# Mutating a nanobody against a Chloroflexota anti-sigma factor antagonist

The target was an anti-sigma factor antagonist from Chloroflexota.

Target sequence: MNITSHEQDDVMIVTLDGRVDSEGAIDLDLALQTALLEGHYKLILDMANVRYLNSAGLRTLADVLTQSRDHDGDLKLVSLNPKVERVFQIIGFDKFFNIYSDLDSAISAFS

Starting nanobody, numbered sequentially along the chain: QVQLVETGGGLVQAGGSLRLSCAASGRTSSINHMAWFRQAPGTEREFVALISRSGTSRYADSVKGRFVISRDNDKNMAYLQMNSLKSEDTAIYYCGAITRRFIPPRRPTRIDIYWGQGTQVTVSS

Predicted starting complex, target first:
Amino acid sequence: MNITSHEQDDVMIVTLDGRVDSEGAIDLDLALQTALLEGHYKLILDMANVRYLNSAGLRTLADVLTQSRDHDGDLKLVSLNPKVERVFQIIGFDKFFNIYSDLDSAISAFS
Amino acid sequence: QVQLVETGGGLVQAGGSLRLSCAASGRTSSINHMAWFRQAPGTEREFVALISRSGTSRYADSVKGRFVISRDNDKNMAYLQMNSLKSEDTAIYYCGAITRRFIPPRRPTRIDIYWGQGTQVTVSS
């Protein structure tokens, strides 16, 4: 899985390309823990190119959400495909996360 | 490329201490952060501790106050001092490293992550 990041104002945008499987989930966890260590508590995860997300990835997202909100931030999710969004609905995560159809909407929501 | 090798695992009694070491080799000048994760049987690999190049550290709640991460940038080493060990700390411990690279022309940062083979820590009661 490929991970890139860039900063816009005080928002960190982390872009994923690939599968959040066993290896992808631990890579994602380390990348997001690193962002939190660096003081980036306003986070956007661009998931437009994520086709699969396992239970470890879901747990990582929930943990990072909690930690970012503890510092008056958020973890916003962008461009979930229908299959991933359905998983969120089944486990109730759609009620905890702020989910957006496009990157600009998520950025604006931090303003 | 970065290669990571963990040492220092073993069997220890509950309440005891153990120190893990992680040696990095290859393109080590590009390493920004080093980390420890662990995986107990039947579980997924979980975050333990993380340290920046400047020495700022972050810990999982389950180990905070008992474990201390440190690093030696000149020797490309990371360490995990584990005190007051519990049976729940029994796991394979993996060293991780992050490198970063700007990608022209747009200049996003590419994040590359490397893992070691792991070292077993067993805490007996």
């Amino acid at each position: 899985m490929n991970i890139t990041s860039h900063e816009q104002d005080d928002v960190m945008i982390v872009t994923l390309d690939g599968r959040v499987d066993s290896e992808g989930a631990i890579d994602l966890d380390l990348a997001l823990q690193t962002a939190l260590l660096e003081g980036h508590y306003k986070l956007i995860l661009d998931m437009a190119n994520v086709r699969y997300l396992n239970s470890a990835g879901l747990r990582t997202l929930a943990d990072v959400l909690t930690q970012s909100r503890d510092h008056d931030g958020d973890l916003k999710l962008v461009s979930l495909n229908p299959k991933v969004e359905r998983v969120f609905q089944i486990i109730g995560f759609d009620k905890f996360f702020n989910i957006y159809s496009d990157l600009d909407s998520a950025i604006s929501a931090f303003s | 490329q970065v290669q990571l090798v963990e040492t220092g695992g073993g069997l220890v009694q509950a309440g005891g201490s153990l120190r893990l070491s992680c040696a990095a080799s290859g393109r080590t000048s590009s390493i920004n952060h080093m980390a420890w994760f662990r995986q107990a049987p039947g579980t997924e690999r979980e975050f333990v501790a993380l340290i920046s190049r400047s020495g700022t550290s972050r810990y999982a709640d389950s180990v905070k106050g008992r474990f201390v991460i440190s690093r030696d940038n000149d020797k490309n080493m990371a360490y995990l001092q584990m005190n007051s060990l519990k049976s729940e700390d029994t796991a394979i411990y993996y060293c991780g490293a992050i490198t970063r690279r700007f990608i022209p022309p747009r200049r996003p940062t590419r994040i590359d992550i490397y893992w070691g083979q792991g070292t077993q820590v067993t805490v007996s009661s």

Every structure and outcome here reflects a computed prediction of the interface, not a laboratory measurement.

## T109A

T109A was predicted to be unfavorable for binding. In CDR3, Thr109 had made a main-chain hydrogen bond with Ser5 on a target strand. The mutant docked differently, with Ala109 only grazing the target's Asp63 and Thr66. Alanine has the same backbone groups, so threonine's preference for an extended conformation may have mattered. The starting sequence remained the working design.

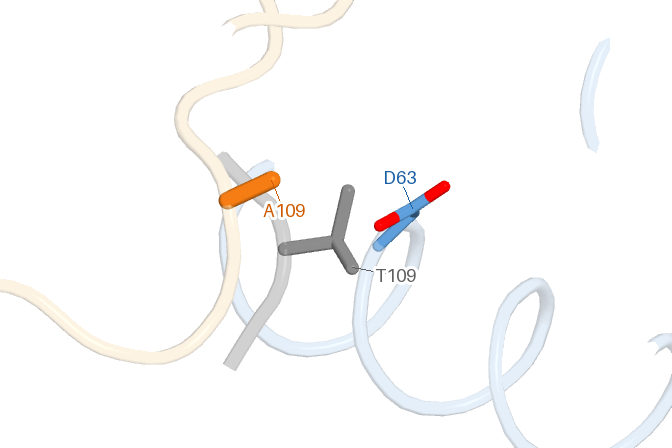
T109A near target Asp63, with the old binder overlaid on the new pose (old side chain gray, new orange, target residues blue). In every panel, a dashed line is a polar contact in that particular model; the discussion ignores those that don't recur across predictions.

## I98W/T109S

I98W/T109S greatly weakened predicted binding and was dropped. Ile98 of CDR3 had rested against Leu30 and Thr34 on a target helix, and the mutant could not be placed reliably. An indole may have been too large there, but the change to the strand-pairing Thr109 could also have been responsible.

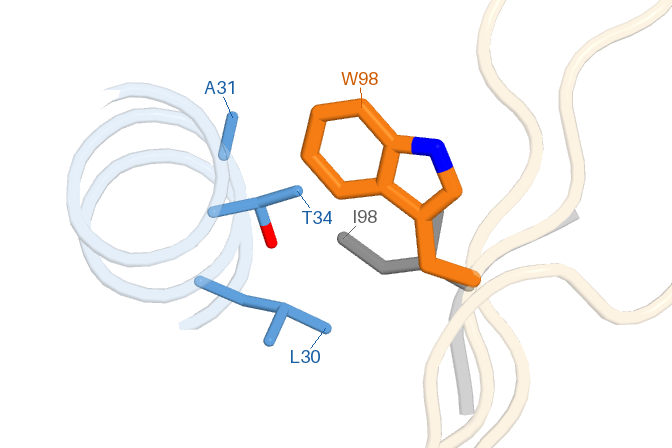
I98W with target Leu30, Ala31 and Thr34.

## L50I/R110K

The L50I/R110K mutant was modelled as a weaker binder than the working design and was set aside. Leu50 in CDR2 had covered the target's Gln33, Thr34 and Leu37, whereas Ile50 met Leu30 and Gln33 in a shifted complex. In CDR3, Arg110 had hydrogen-bonded to target Asn2, but Lys110 found no consistent partner. Either change could have caused the decline.

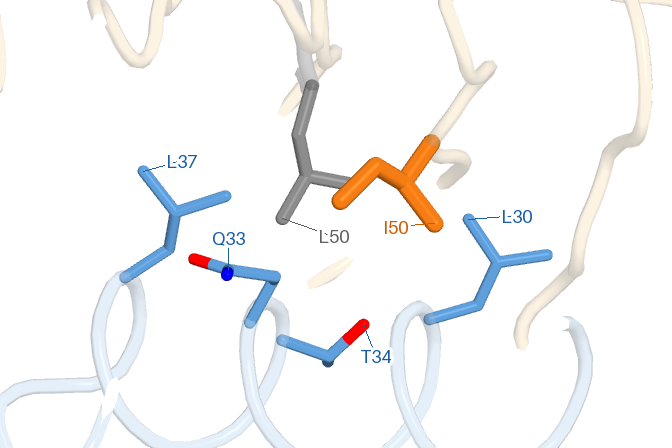
L50I with target Leu30, Gln33, Thr34 and Leu37.

## I98V/I113M

Built from the working design, I98V/I113M was predicted to bind neither more nor less strongly. The nanobody nevertheless moved. Its residue 98 exchanged the target's Leu30 and Thr34 for Leu37, while residue 113, also in CDR3, exchanged Asp27 and Leu30 for Leu37 and Tyr41. One hydrophobic patch may have stood in for another. Neither mutation was kept.

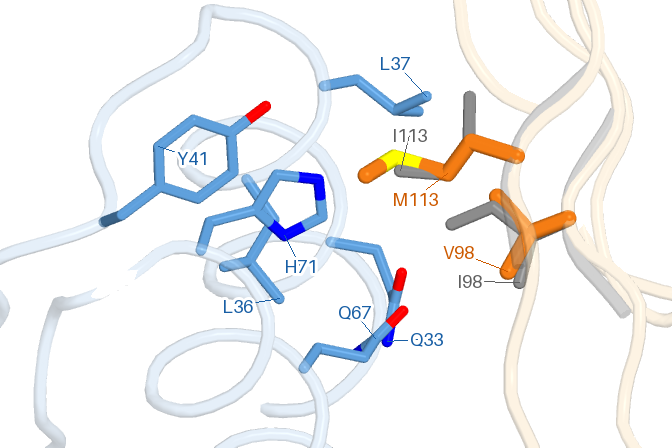
I98V/I113M near target Gln33, Leu37 and Tyr41, with the old binder overlaid on the new pose.

## I103T/I113W

By the prediction, I103T/I113W probably impaired recognition severely. The binder's Ile103 had only brushed target Thr4, while Ile113 had lain against Asp27 and Leu30. No dependable arrangement emerged for the mutant. Crowding by tryptophan at the helix was plausible, though it was not tested alone, and the pair was discarded.

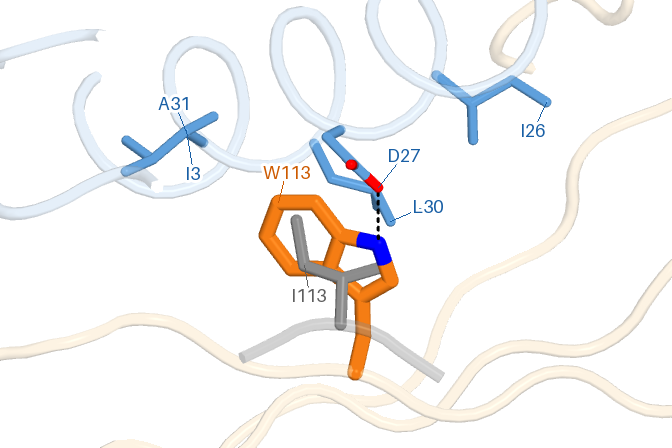
I113W with target Ile3, Ile26, Asp27, Leu30 and Ala31.

## A35V/S57P

A35V/S57P came out as strongly unfavorable for predicted binding, and was not retained. The binder's Ala35 had set its methyl group against target Leu30, and Ser57 had skimmed Leu37. The mutant had no well-defined docking. Valine may have overfilled a tight space, or proline may have distorted the CDR2 backbone.

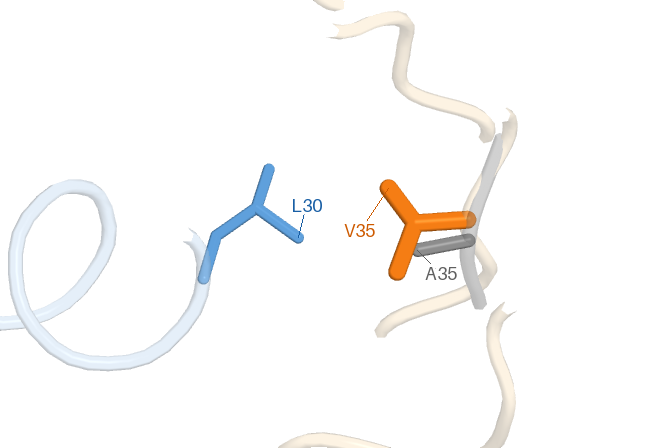
A35V with target Leu30.

## T109I

T109I strengthened predicted binding and became the working design. Ile109 preserved the main-chain hydrogen bond to target Ser5, while the binder's Ile113 lost its contact with Leu30, so the contacts did not explain the gain. Isoleucine, like threonine, is β-branched and may have suited the extended backbone needed for strand pairing.

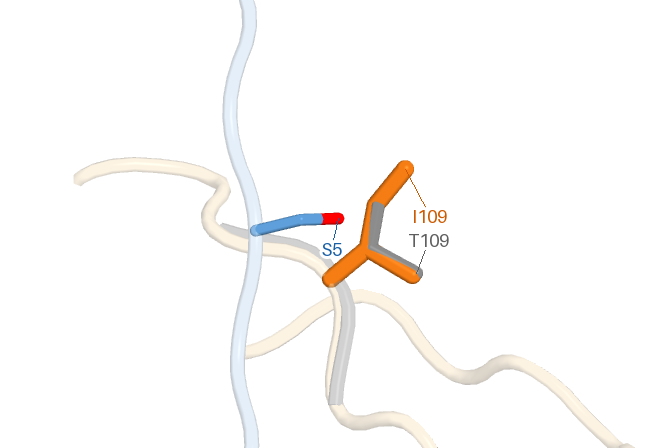
T109I with target Ser5.

## I109F/I113Q

The I109F/I113Q mutant was about level with the working design in computed binding. It sat differently, however: Phe109 gave up the bond to target Ser5 and just reached Thr66, and Gln113 lay against Leu37 where Ile113 had met Asp27. The alternative arrangement apparently made up for the lost pairing. Both isoleucines were retained.

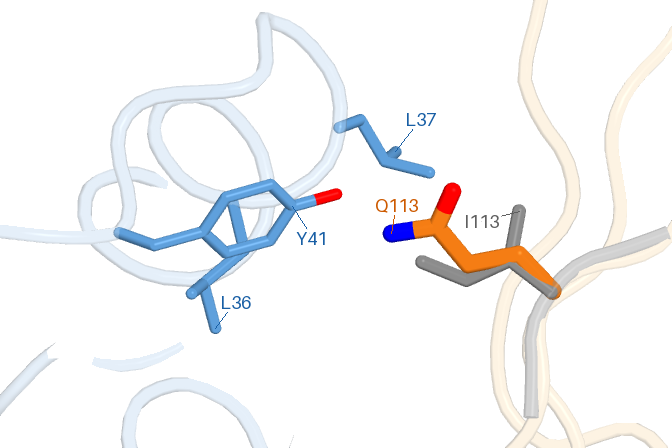
I113Q near target Leu36, Leu37 and Tyr41, with the old binder overlaid on the new pose.

## I109L

I109L, made from the working design, was predicted to be much the weaker binder and was rejected. The main-chain bond to target Ser5 disappeared, leaving Leu109 in glancing contact with Asp63 and Thr66. Leucine differs from isoleucine only in where it branches, which suggested that shape mattered more than hydrophobicity in holding this segment on the strand.

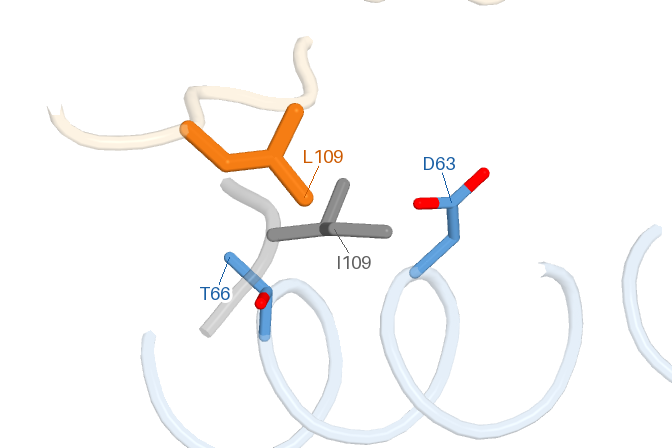
I109L near target Asp63 and Thr66, with the old binder overlaid on the new pose.

## T56N/R110Q

As modelled, T56N/R110Q probably enhanced recognition, and both mutations joined the working design. Gln110 kept the hydrogen bond to target Asn2 and added one to the backbone of Ile3, a role suited to an amide that can both donate and accept. In CDR2, Asn56 made lighter contact with target Leu37 than threonine had. The added bond was an attractive explanation, but neither mutation was tried separately.

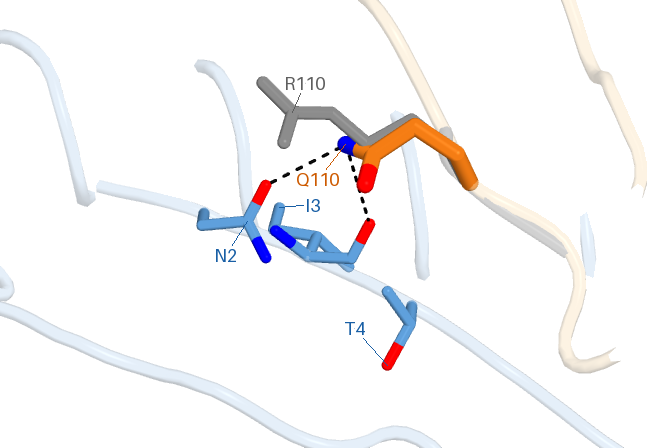
R110Q with target Asn2, Ile3 and Thr4.

## I98E/I113V

I98E/I113V was computed to be highly unfavorable and was abandoned. In a rearranged complex, the binder's residue 98 left target Leu30 and Thr34 for marginal contact with Gln33 and Gln67, and residue 113 moved from Asp27 to Leu37. Burying a carboxylate against Leu30 would probably be costly, although the shorter Val113 may have contributed.

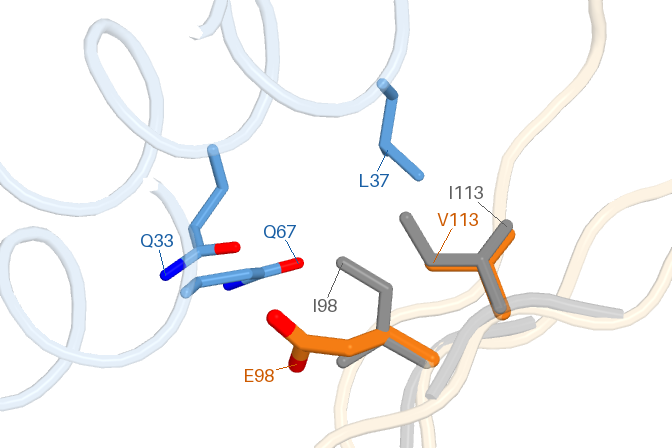
I98E/I113V near target Gln33, Leu37 and Gln67, with the old binder overlaid on the new pose.

## I111V/I113L

I111V/I113L sharply weakened modelled binding, so the working design stood. The binder's Ile111 had held target Ile3 through both packing and a main-chain hydrogen bond. With the nanobody repositioned, Val111 met Asp63 and Gln67, and Leu113 met Gln67 instead of Asp27. Both substitutions were conservative, suggesting that at least one site depended on isoleucine's particular shape.

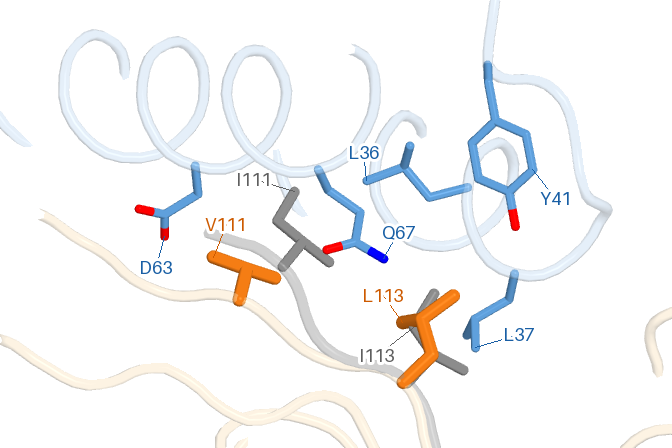
I111V/I113L near target Leu37, Asp63 and Gln67, with the old binder overlaid on the new pose.

## L50Y

The L50Y mutant was a far weaker predicted binder than the working design, and leucine stayed. Tyr50 still contacted the target's Gln33 and Leu37 but traded Thr34 for Leu30. Elsewhere in the binder, Phe47 lost Gln33 and Ile113 regained Leu30. The larger ring may have upset the close fit of CDR2 and the framework against the helix.

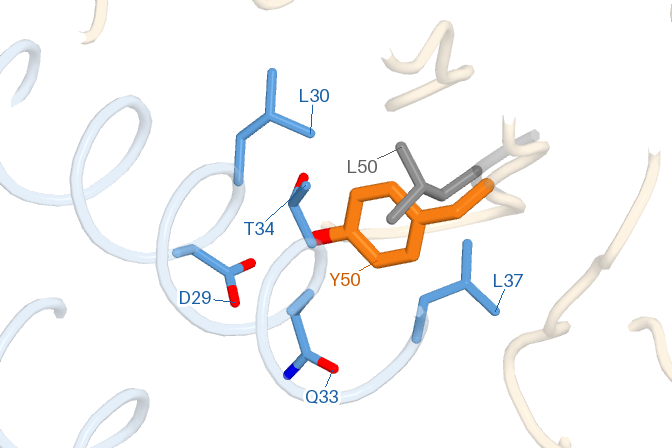
L50Y with target Asp29, Leu30, Gln33, Thr34 and Leu37.

## N56P/A97S

Introduced into the working design, N56P/A97S left it neither stronger nor weaker in predicted binding. Before and after, binder residue 56 only skirted target Leu37, as residue 97 did Leu30. Such slight involvement probably explained the tolerance. The mutations were not carried forward.

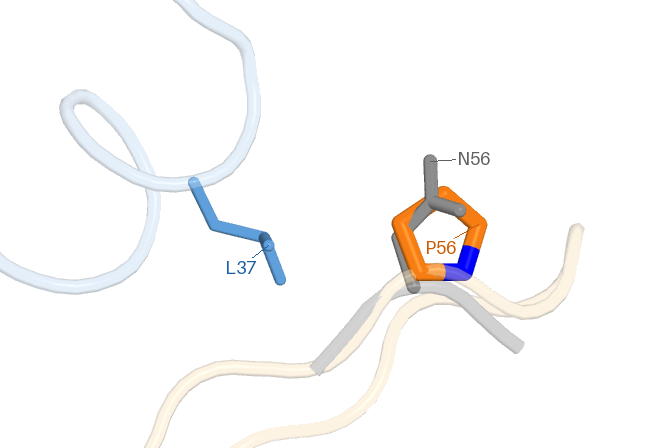
N56P with target Leu37.

## R58K/P108I

According to the prediction, R58K/P108I probably improved recognition, and it became the working design. Lys58 in CDR2 reproduced arginine's hydrogen bonds to the target's Gln33 and Gln67 and its packing against Leu36 and Leu37. In CDR3, Pro108 had hovered at the edge of target Thr4, Ser5 and His6, whereas Ile108 settled against Thr4. Firmer contact with the strand may have helped, though a contribution from lysine could not be excluded.

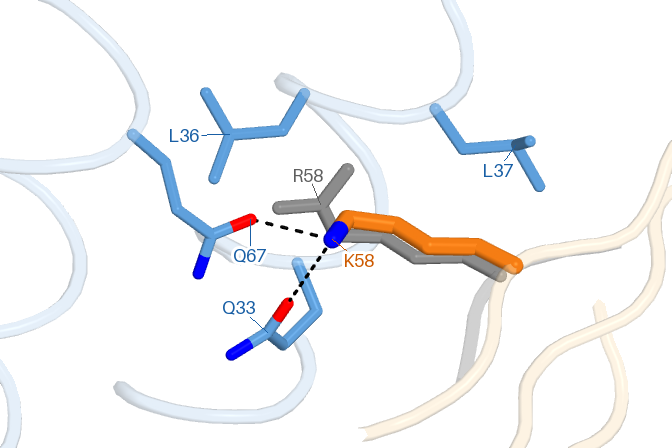
R58K with target Gln33, Leu36, Leu37 and Gln67.

## S54E

S54E had essentially no effect on predicted binding and was not adopted. Neither serine nor glutamate at this CDR2 position made a lasting contact with the target, so the added charge presumably faced solvent.

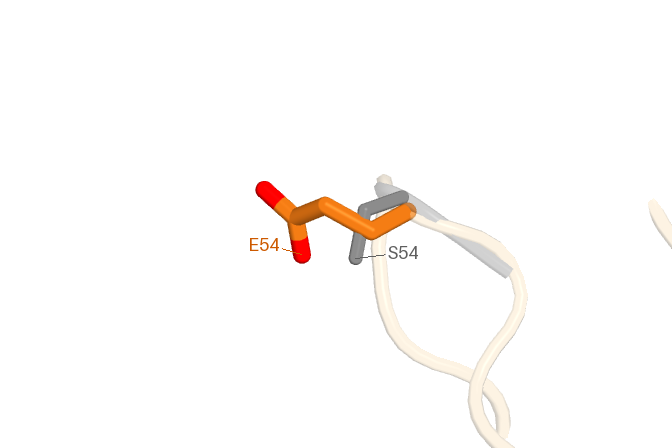
S54E, with no target residue close enough to be drawn.

## The resulting design

The best design carried T56N/R58K/P108I/T109I/R110Q. It was predicted to bind far better than the starting nanobody, through a confidently modelled interface.

Final sequence: QVQLVETGGGLVQAGGSLRLSCAASGRTSSINHMAWFRQAPGTEREFVALISRSGNSKYADSVKGRFVISRDNDKNMAYLQMNSLKSEDTAIYYCGAITRRFIPPRRIIQIDIYWGQGTQVTVSS

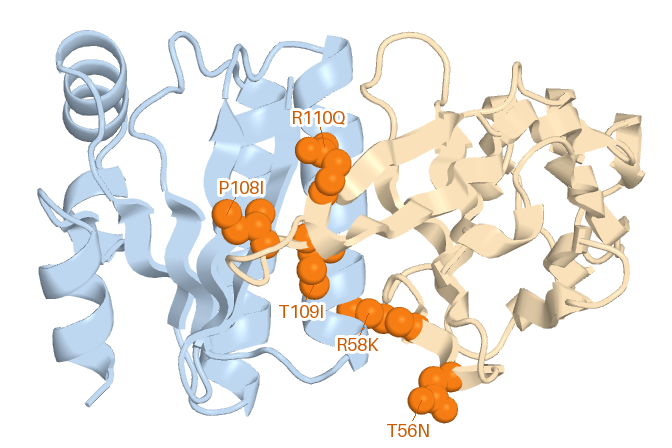
The whole final complex, with the target pale blue, the binder pale orange and the side chains that differ from the start as orange spheres.

## What this target wants from a binder

The predictions favored a binder that gripped both the target helix spanning Ile26 to Glu38 and the N-terminal strand. Against the helix, they favored compact nonpolar side chains: the binder's Ala35, Leu50 and Ile98 together covered Leu30, Gln33, Thr34 and Leu37, with Ile113 beside Asp27. The binder's His33, Phe37, Arg45, Phe47 and Trp115 completed this surface, and Arg100 formed a salt bridge with target Glu38, though none of these was varied. At binder position 58, a long side chain with a hydrogen-bonding tip served both the target's leucines and its glutamines.

Along the strand, the predictions favored an extended CDR3 whose residues 109 and 111 paired with the backbones of target Ser5 and Ile3. Only β-branched residues held that pairing at 109, and isoleucine did better than threonine. The binder's Ile108 and Gln110 added packing and hydrogen bonding, each as part of a beneficial double mutation.

The predictions argued most clearly against alanine or leucine at binder position 109 and tyrosine at 50. Double mutants also cautioned against tryptophan or glutamate at 98, tryptophan at 113, and valine at 35 or 111, without isolating the cause. Peripheral positions 54, 56 and 97 appeared to leave the most room for change.